Scientist: The target is an HTH cro/C1-type domain-containing protein from Bacillota: MISGKIKTLLKIRKCKAIAYSNALGLNKETALYTKYNRQSFKVQDLIILARLTNTKLAFIDEDNNPIVVFDTEDLEISPGE

The starting antibody Fv, numbered sequentially along each chain, is: VH: DVQLQQSGAELVRPGASVKLSCKASGYRFYNYQIHWVKQTPVHGLEWIGAINMDDGDTAYSQKFKGKATKTADKSSSTAYMELRSLTSEDSAVYYCTITRAGFPEVGYWGQGTLVTVSS VL: DIVMTQSPKSMSMSVGERVTLSCKASENIENFLSWYQQKPEQSPKLLIYGASNRYTGVPDRFTGSGSATDFTLTLSSVQAEDLADYYCGQTLTVLRTFGAGTKLELK

Predicted structure:
Amino acid sequence: MISGKIKTLLKIRKCKAIAYSNALGLNKETALYTKYNRQSFKVQDLIILARLTNTKLAFIDEDNNPIVVFDTEDLEISPGE
Amino acid sequence: DVQLQQSGAELVRPGASVKLSCKASGYRFYNYQIHWVKQTPVHGLEWIGAINMDDGDTAYSQKFKGKATKTADKSSSTAYMELRSLTSEDSAVYYCTITRAGFPEVGYWGQGTLVTVSS
Amino acid sequence: DIVMTQSPKSMSMSVGERVTLSCKASENIENFLSWYQQKPEQSPKLLIYGASNRYTGVPDRFTGSGSATDFTLTLSSVQAEDLADYYCGQTLTVLRTFGAGTKLELK
């Protein structure tokens, strides 16, 4: 159902699938369809989705307050190796 | 931030091949791409292709299939483009640009490499 | 391929004039349109991304607008340092395409 929620968010925010595949760095839109079929999205792919759709990726508490927000700064690989 | 350093100008004869390089420095990012763009006065800016620096997957403009071959050295963050069977039509400035995942609309451009094919 | 059509090909103006450049896409590219400035012997530099967002350091006299297929770049008051070639390019797809450019000259 993860892929269904991703497709639903893209539809709600009127974002083309090809824009998402491009934002993911995929050279072929068919690579995105493979991710849908296998439900093989990484956390980084959801951060990119949030940016594309102008939404936030976060864990929230019982009172709906954000505790931790993931953002595009989290896409950097080596901040302190 | 991210910096791109391209290889130096090339003066080559028709029929030869040339291999251009584009080295990225700065922070590495999840799933970034290097694009190559040709510029001539006649045709303006033409996209040649792209390479994903994490998995090496490529895309090519139909016009440049068979002319250009892209490779990458992930450990040195260097993309390469080989142009083969050079003709005067291949004389141009060749740019690389880098885009990171999530920001395909934001690209940093290298300084360009002039290729001159003398007849 | 998505064809990008720019107009005019060139224009001459005086410092302080308002200038509007046009870019049209052959199909709906949403807001995935970038504008680039290229001065002689330099590489292109990003001015506007996402149709209307100024890149870091770009003066606020540069304004991008439009969506879907029709886009404009407006300079509210042209300065001498703005003399350059201006290109639009679509970023919806991996396969990038660019307009032929508009040359901005001082009268």
């Amino acid at each position: 159902m993860i892929s269904g929620k991703i497709k639903t968010l893209l539809k709600i925010r009127k974002c083309k699938a090809i824009a998402y595949s491009n934002a993911l760095g995929l050279n072929k839109e068919t690579a995105l369809y493979t991710k849908y079929n296998r439900q093989s999205f990484k956390v980084q792919d959801l951060i990119i989705l949030a940016r594309l759709t102008n939404t936030k990726l976060a864990f929230i508490d019982e009172d709906n307050n954000p505790i931790v927000v993931f953002d595009t700064e989290d896409l950097e690989i080596s901040p302190g190796e | 931030d991210v910096q791109l350093q391209q290889s130096g100008a090339e003066l080559v004869r028709p029929g030869a091949s040339v291999k251009l390089s584009c080295k990225a420095s700065g922070y590495r990012f999840y799933n970034y791409q290097i694009h190559w763009v040709k510029q001539t006065p006649v045709h303006g800016l033409e996209w040649i292709g792209a390479i994903n620096m994490d998995d090496g997957d490529t895309a090519y403009s139909q016009k440049f299939k068979g002319k250009a071959t892209k490779t990458a050295d992930k450990s040195s963050s260097t993309a390469y483009m080989e142009l083969r069977s050079l003709t005067s039509e291949d004389s141009a400035v060749y740019y690389c640009t880098i885009t990171r995942a999530g920001f395909p609309e934001v690209g940093y451009w290298g300084q360009g490499t002039l290729v001159t094919v003398s007849s | 391929d998505i064809v990008m059509t720019q107009s005019p090909k060139s224009m001459s103006m005086s410092v302080g004039e308002r200038v509007t450049l046009s870019c049209k896409a052959s199909e709906n590219i949403e807001n995935f349109l970038s504008w680039y400035q290229q001065k002689p012997e330099q590489s292109p530099k990003l001015l506007i991304y996402g149709a209307s967002n100024r890149y870091t350091g770009v003066p606020d006299r540069f304004t991008g607008s439009g969506s879907a297929t029709d886009f404009t770049l407006t300079l509210s008051s042209v300065q001498a340092e703005d003399l350059a070639d201006y290109y639009c390019g679509q970023t919806l797809t991996v396969l990038r395409t660019f307009g032929a450019g508009t040359k901005l000259e001082l009268k």

All structures and changes in binding here are computed predictions, not measurements.

In the first trial, what's the binding outcome of heavy-chain Gln33 to Thr with heavy-chain Gly102 to Tyr?

Colleague: A large predicted reduction. In the starting design, Gln33 in CDR-H1 hydrogen-bonds to the target's Asn27, and the backbone of Gly102 in CDR-H3 bonds to its Ala23 and Arg51. The variant cannot be placed reliably on the target. A ring may not fit where glycine approaches so closely, but either swap could be responsible.

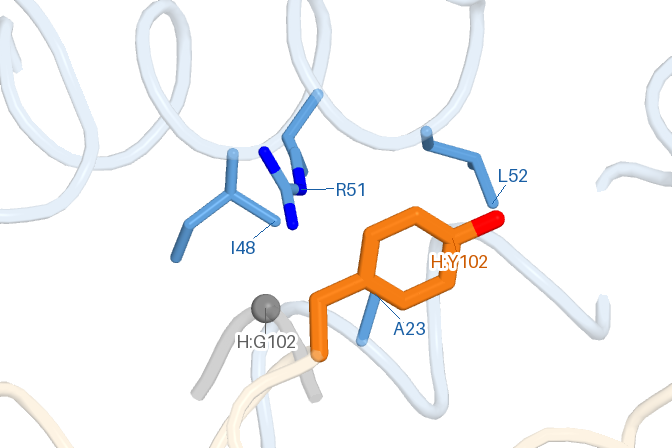
Heavy-chain Gly102 to Tyr, with the old residue gray, the new one orange, and target Ala23, Ile48, Arg51 and Leu52 blue. The close-ups each come from a single predicted structure, whose polar contacts are dashed; the description keeps to bonds found in a majority of the models.

Scientist: Is the heavy-chain Gln33 to Asn variant a stronger binder than the running best?

Colleague: Yes, it is predicted to be stronger and becomes the running best. Asn keeps the hydrogen bond to the target's Asn27 and bonds to the backbone of target Gly25, which Gln only rested against. The shorter side chain seems to position its amide better for this loop.

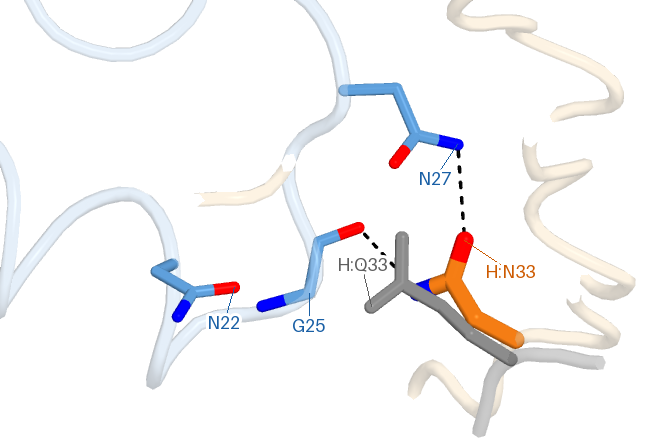
Heavy-chain Gln33 to Asn, with target Asn22, Gly25 and Asn27.

Scientist: Heavy-chain Asn52 to His with heavy-chain Glu105 to Arg: keep or toss, binding-wise?

Colleague: Toss; predicted binding worsens sharply. Asn52 in CDR-H2 hydrogen-bonds to the target's Gly25 backbone, which His only grazes. Glu105 forms a salt bridge with target Arg51, whereas Arg makes no lasting contact and may be repelled. Both swaps remove a polar link, so the blame can't be divided.

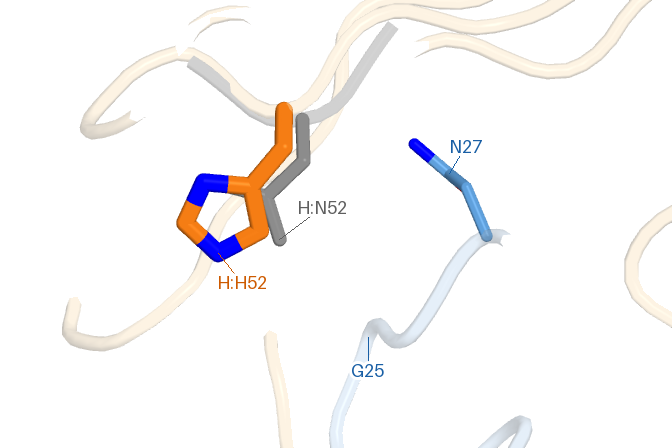
Heavy-chain Asn52 to His, with target Gly25 and Asn27.

Scientist: Would heavy-chain Ala101 to Met with heavy-chain Pro104 to Tyr be preferred over the running best for engaging the target?

Colleague: No, the running best is expected to bind better. Met101 packs against the target's Ile48, Arg51, Thr72 and Leu75, far beyond Ala's faint contact. But Tyr104 gives up proline's packing on target Asn22 and Ala23, and heavy-chain Gly102 loses its backbone bonds. Together, the bulkier residues may unseat CDR-H3.

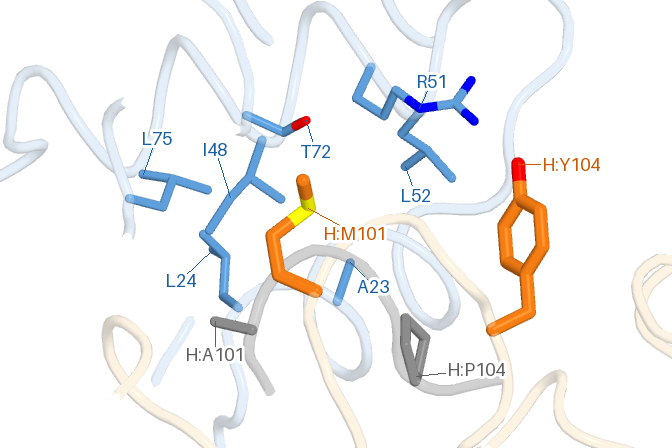
Heavy-chain Ala101 to Met and Pro104 to Tyr, with target Ala23, Ile48, Arg51, Thr72 and Leu75.

Scientist: Is heavy-chain Pro104 to Leu, by itself, bad news for binding?

Colleague: Yes, the prediction is bad news. Leu covers the target's Asn22 and Ala23 as proline does, but neighboring heavy-chain Glu105 loses its salt bridge to target Arg51. The branched side chain may nudge the loop out of position.

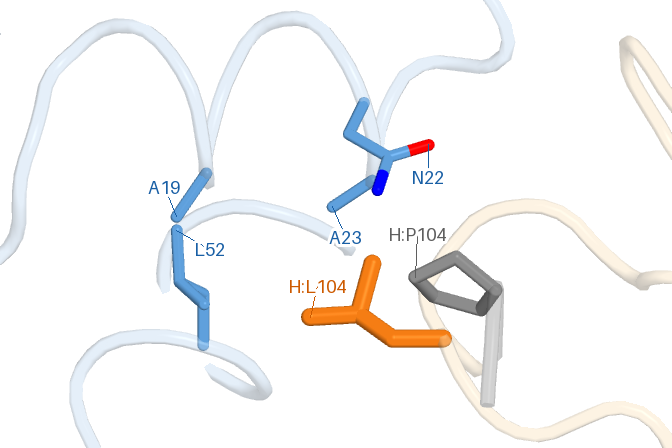
Heavy-chain Pro104 to Leu, with target Ala19, Asn22, Ala23 and Leu52.

Scientist: What's the binding outcome of heavy-chain Ala101 to Gly?

Colleague: No meaningful shift is predicted, so the running best stays. Ala only brushes the target's Ala23, Leu24, Ile48 and Leu75, and Gly stays close to all but Leu24. The methyl group apparently contributes little.

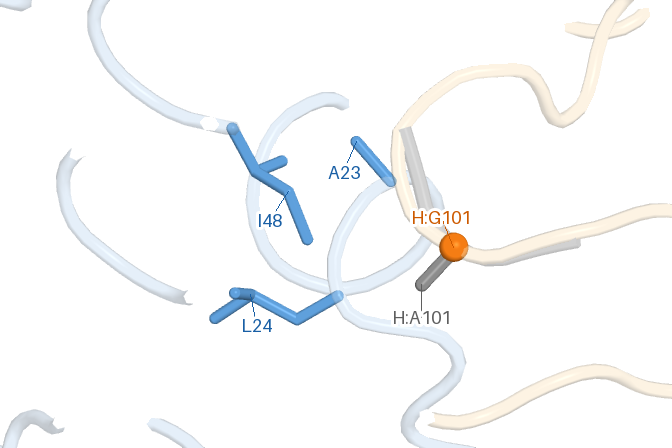
Heavy-chain Ala101 to Gly, with target Ala23, Leu24 and Ile48.

Scientist: Is the heavy-chain Ala101 to Ser variant a stronger binder than the running best?

Colleague: No, it is modelled as equivalent and isn't adopted. Ser skims the same target residues as Ala, and its hydroxyl finds no partner there. As with Gly, light-chain Val94 slips off target Asn27 at no evident cost.

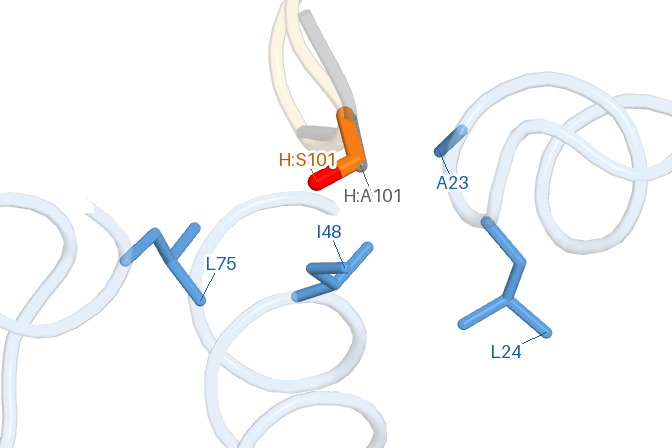
Heavy-chain Ala101 to Ser, with target Ala23, Leu24, Ile48 and Leu75.

Scientist: Heavy-chain Tyr30 to Val with heavy-chain Gly102 to Gln: keep or toss?

Colleague: Toss; predicted binding falls steeply. Tyr30 in CDR-H1 lies against the target's Lys42, Gln44 and Ile48, and hydrogen-bonds to its Asp45 and Leu75 backbone. The variant has no trustworthy bound structure to compare. Val lacks the ring's reach, and Gln may crowd glycine's close approach, but this trial can't separate those effects.

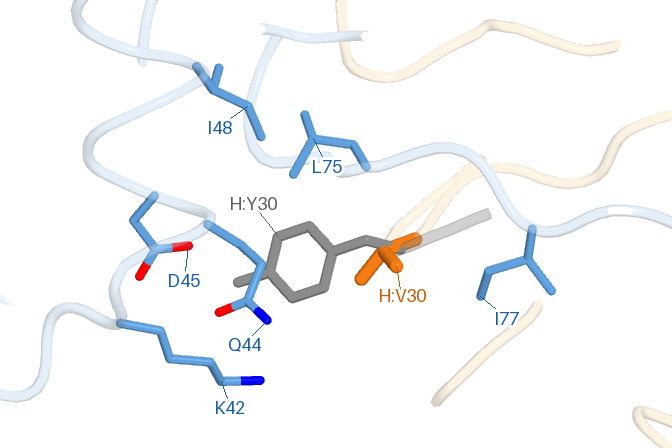
Heavy-chain Tyr30 to Val, with target Lys42, Gln44, Asp45, Ile48 and Leu75.

Scientist: Would heavy-chain Phe29 to Tyr with light-chain Leu95 to Lys be preferred for engaging the target?

Colleague: Yes, it is predicted to bind better, and both swaps enter the running best. Tyr29 keeps Phe's packing on the target's Glu76 and adds Leu75. Neither Leu nor Lys at light-chain 95 holds on to the target. That hints at Tyr29, without isolating it. Contacts explain the gain only partly, since heavy-chain Tyr30 leaves target Ile48 and heavy-chain Asn31 loses its bond to target Leu24.

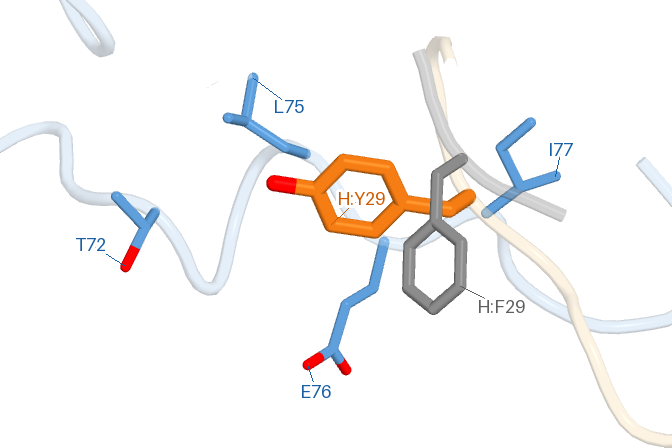
Heavy-chain Phe29 to Tyr, with target Thr72, Leu75, Glu76 and Ile77.

Scientist: Is light-chain Leu92 to Lys bad news for binding?

Colleague: Yes, binding is predicted to weaken. Leu92 in CDR-L3 packs against the target's Lys16, Ile18 and Ala19. Lys loses all that, keeping only the backbone bond to target Asn22, and light-chain Asn28 and Thr93 lose hydrogen bonds too. A positive charge probably sits poorly on a partly hydrophobic patch beside another lysine.

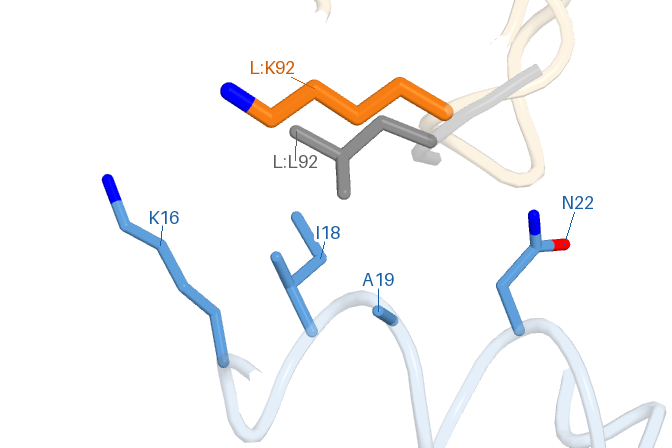
Light-chain Leu92 to Lys, with target Lys16, Ile18, Ala19 and Asn22.

Scientist: What's the binding outcome of heavy-chain Tyr29 to Ile with heavy-chain Ala59 to Leu?

Colleague: A predicted reduction. Ile29 keeps the target's Glu76 but loses Leu75, and Leu59 in CDR-H2 hardly meets target Asn27, where Ala packs. Heavy-chain Tyr30 and Asn31 recover their contacts with target Ile48 and Leu24, apparently without making up the difference. Either swap could carry the cost.

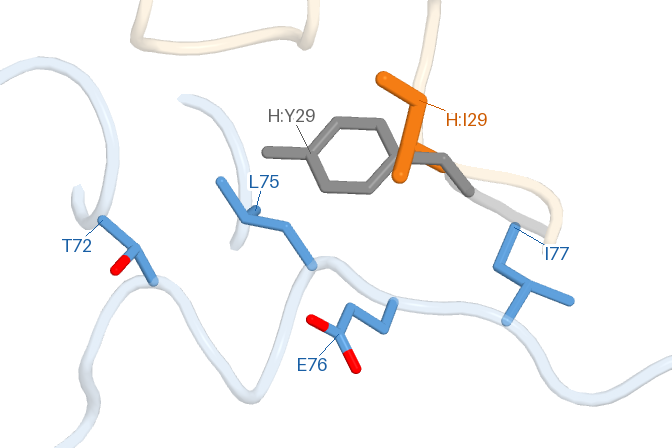
Heavy-chain Tyr29 to Ile, with target Thr72, Leu75, Glu76 and Ile77.

Scientist: Is the variant with heavy-chain Asn33 to Leu and light-chain Arg96 to Glu stronger than the running best?

Colleague: No, weaker in the prediction. Leu is about Asn's size and rests on the target's Gly25, but its side chain cannot make the hydrogen bonds to Gly25 and Asn27. Glu96 loses only Arg's glancing contact with target Asn22. The missing amide is the likelier cause, though the charge reversal may matter too.

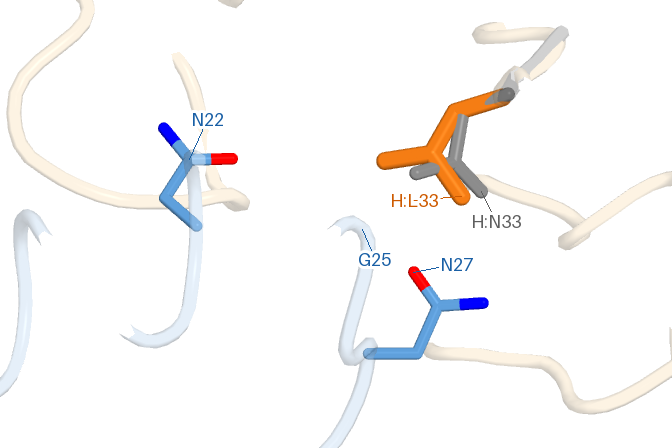
Heavy-chain Asn33 to Leu, with target Asn22, Gly25 and Asn27.

Scientist: Heavy-chain Tyr30 to Asp with light-chain Val94 to Asp: keep or toss?

Colleague: Toss; modelled binding is far worse. Asp30 touches the target's Ile77 but gives up tyrosine's packing on Gln44 and Leu75, and the backbone bond to Leu75. Asp94 scarcely reaches target Asn22, where Val packs. Heavy-chain Arg28 and Tyr29 gain polar links to target Glu76, yet these seem a poor trade for replacing packing side chains with small charged ones.

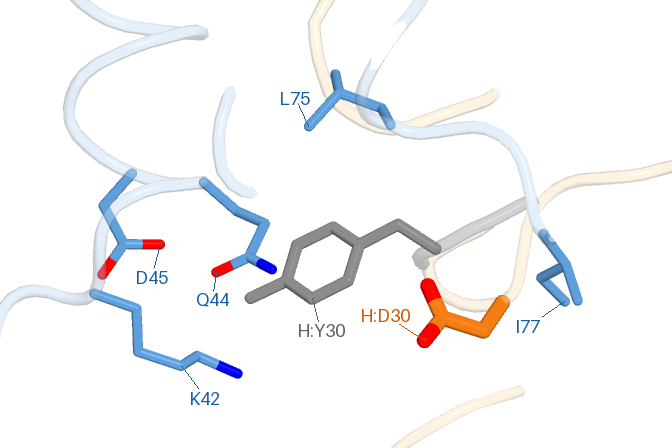
Heavy-chain Tyr30 to Asp, with target Lys42, Gln44, Asp45, Leu75 and Ile77.

Scientist: Would heavy-chain Tyr27 to Val with heavy-chain Pro104 to Met be preferred for engaging the target?

Colleague: Yes, it is expected to bind better and becomes the running best, with both swaps. Met104 keeps proline's contacts with the target's Asn22 and Ala23 and extends to Ala19. Unlike with Leu, the heavy-chain Glu105 salt bridge survives, so a flexible, unbranched chain may fit better than Leu or Tyr. Position 27 has no steady target contact either way, but heavy-chain Tyr30 regains target Ile48, and Val27 could be helping indirectly.

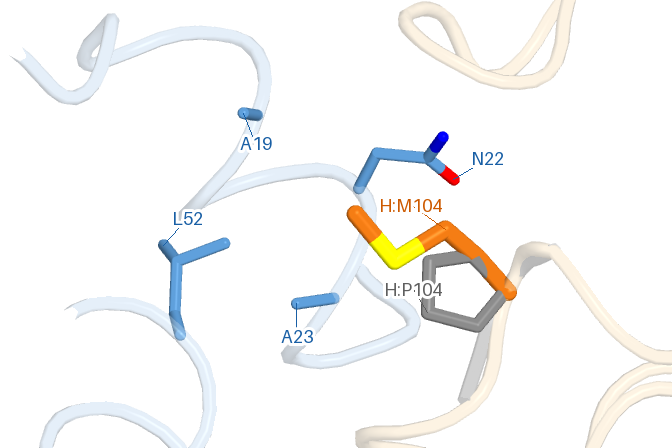
Heavy-chain Pro104 to Met, with target Ala19, Asn22, Ala23 and Leu52.

Scientist: Is light-chain Leu92 to Ile bad news for binding?

Colleague: No, it is predicted to be neither good nor bad, so Leu stays. Ile loses packing on the target's Lys16 and Ile18 but keeps Ala19 and the backbone bond to Asn22. Set beside the Lys variant, this suggests that hydrophobic character matters more here than exact shape.

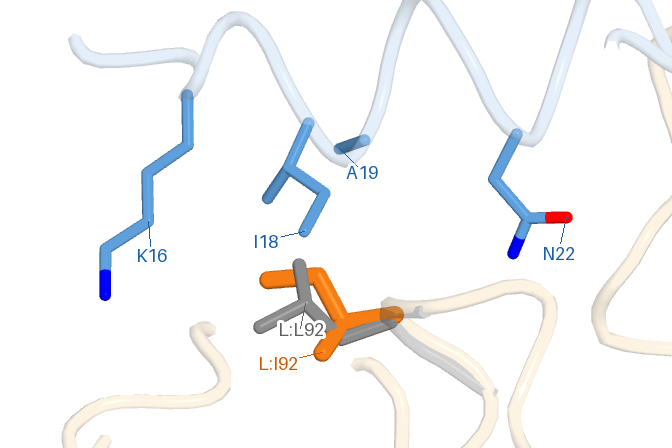
Light-chain Leu92 to Ile, with target Lys16, Ile18, Ala19 and Asn22.

Scientist: Which design is best overall?

Colleague: The one carrying heavy-chain Tyr27 to Val, Phe29 to Tyr, Gln33 to Asn and Pro104 to Met, plus light-chain Leu95 to Lys. It is predicted to bind far better than the start, with a confidently modelled interface.

Its sequence is: VH: DVQLQQSGAELVRPGASVKLSCKASGVRYYNYNIHWVKQTPVHGLEWIGAINMDDGDTAYSQKFKGKATKTADKSSSTAYMELRSLTSEDSAVYYCTITRAGFMEVGYWGQGTLVTVSS VL: DIVMTQSPKSMSMSVGERVTLSCKASENIENFLSWYQQKPEQSPKLLIYGASNRYTGVPDRFTGSGSATDFTLTLSSVQAEDLADYYCGQTLTVKRTFGAGTKLELK

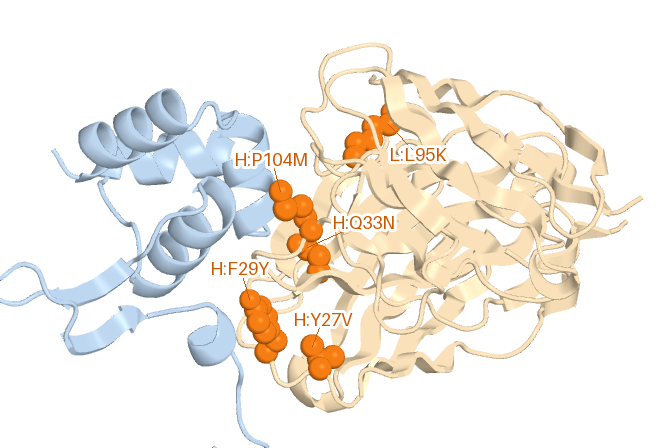
The final complex, with the target pale blue, the binder pale orange and side chains that differ from the start as orange spheres.

Scientist: What does this target want from a binder?

Colleague: The predictions favor short amides at heavy-chain 33 and 52, hydrogen-bonding to the target's Gly25 to Asn27 loop, and tyrosines at heavy-chain 29 and 30, lying against its Leu75 region. In CDR-H3 they favor a small residue at 101, Gly102 close to the target's Ala23 and Arg51, a flexible hydrophobic Met104, and an acidic 105 paired with that arginine. On the light chain, they favor Leu or Ile at 92 over the target's Ala19, and Val94 against its Asn22.

They argue against Lys at light-chain 92 and Leu at heavy-chain 104. Less certainly, because those swaps come in pairs, they discourage enlarging heavy-chain Gly102, shrinking heavy-chain Tyr30, removing the amides or reversing the charge at heavy-chain 105. Extra contact appears to help only when the surrounding loop stays seated.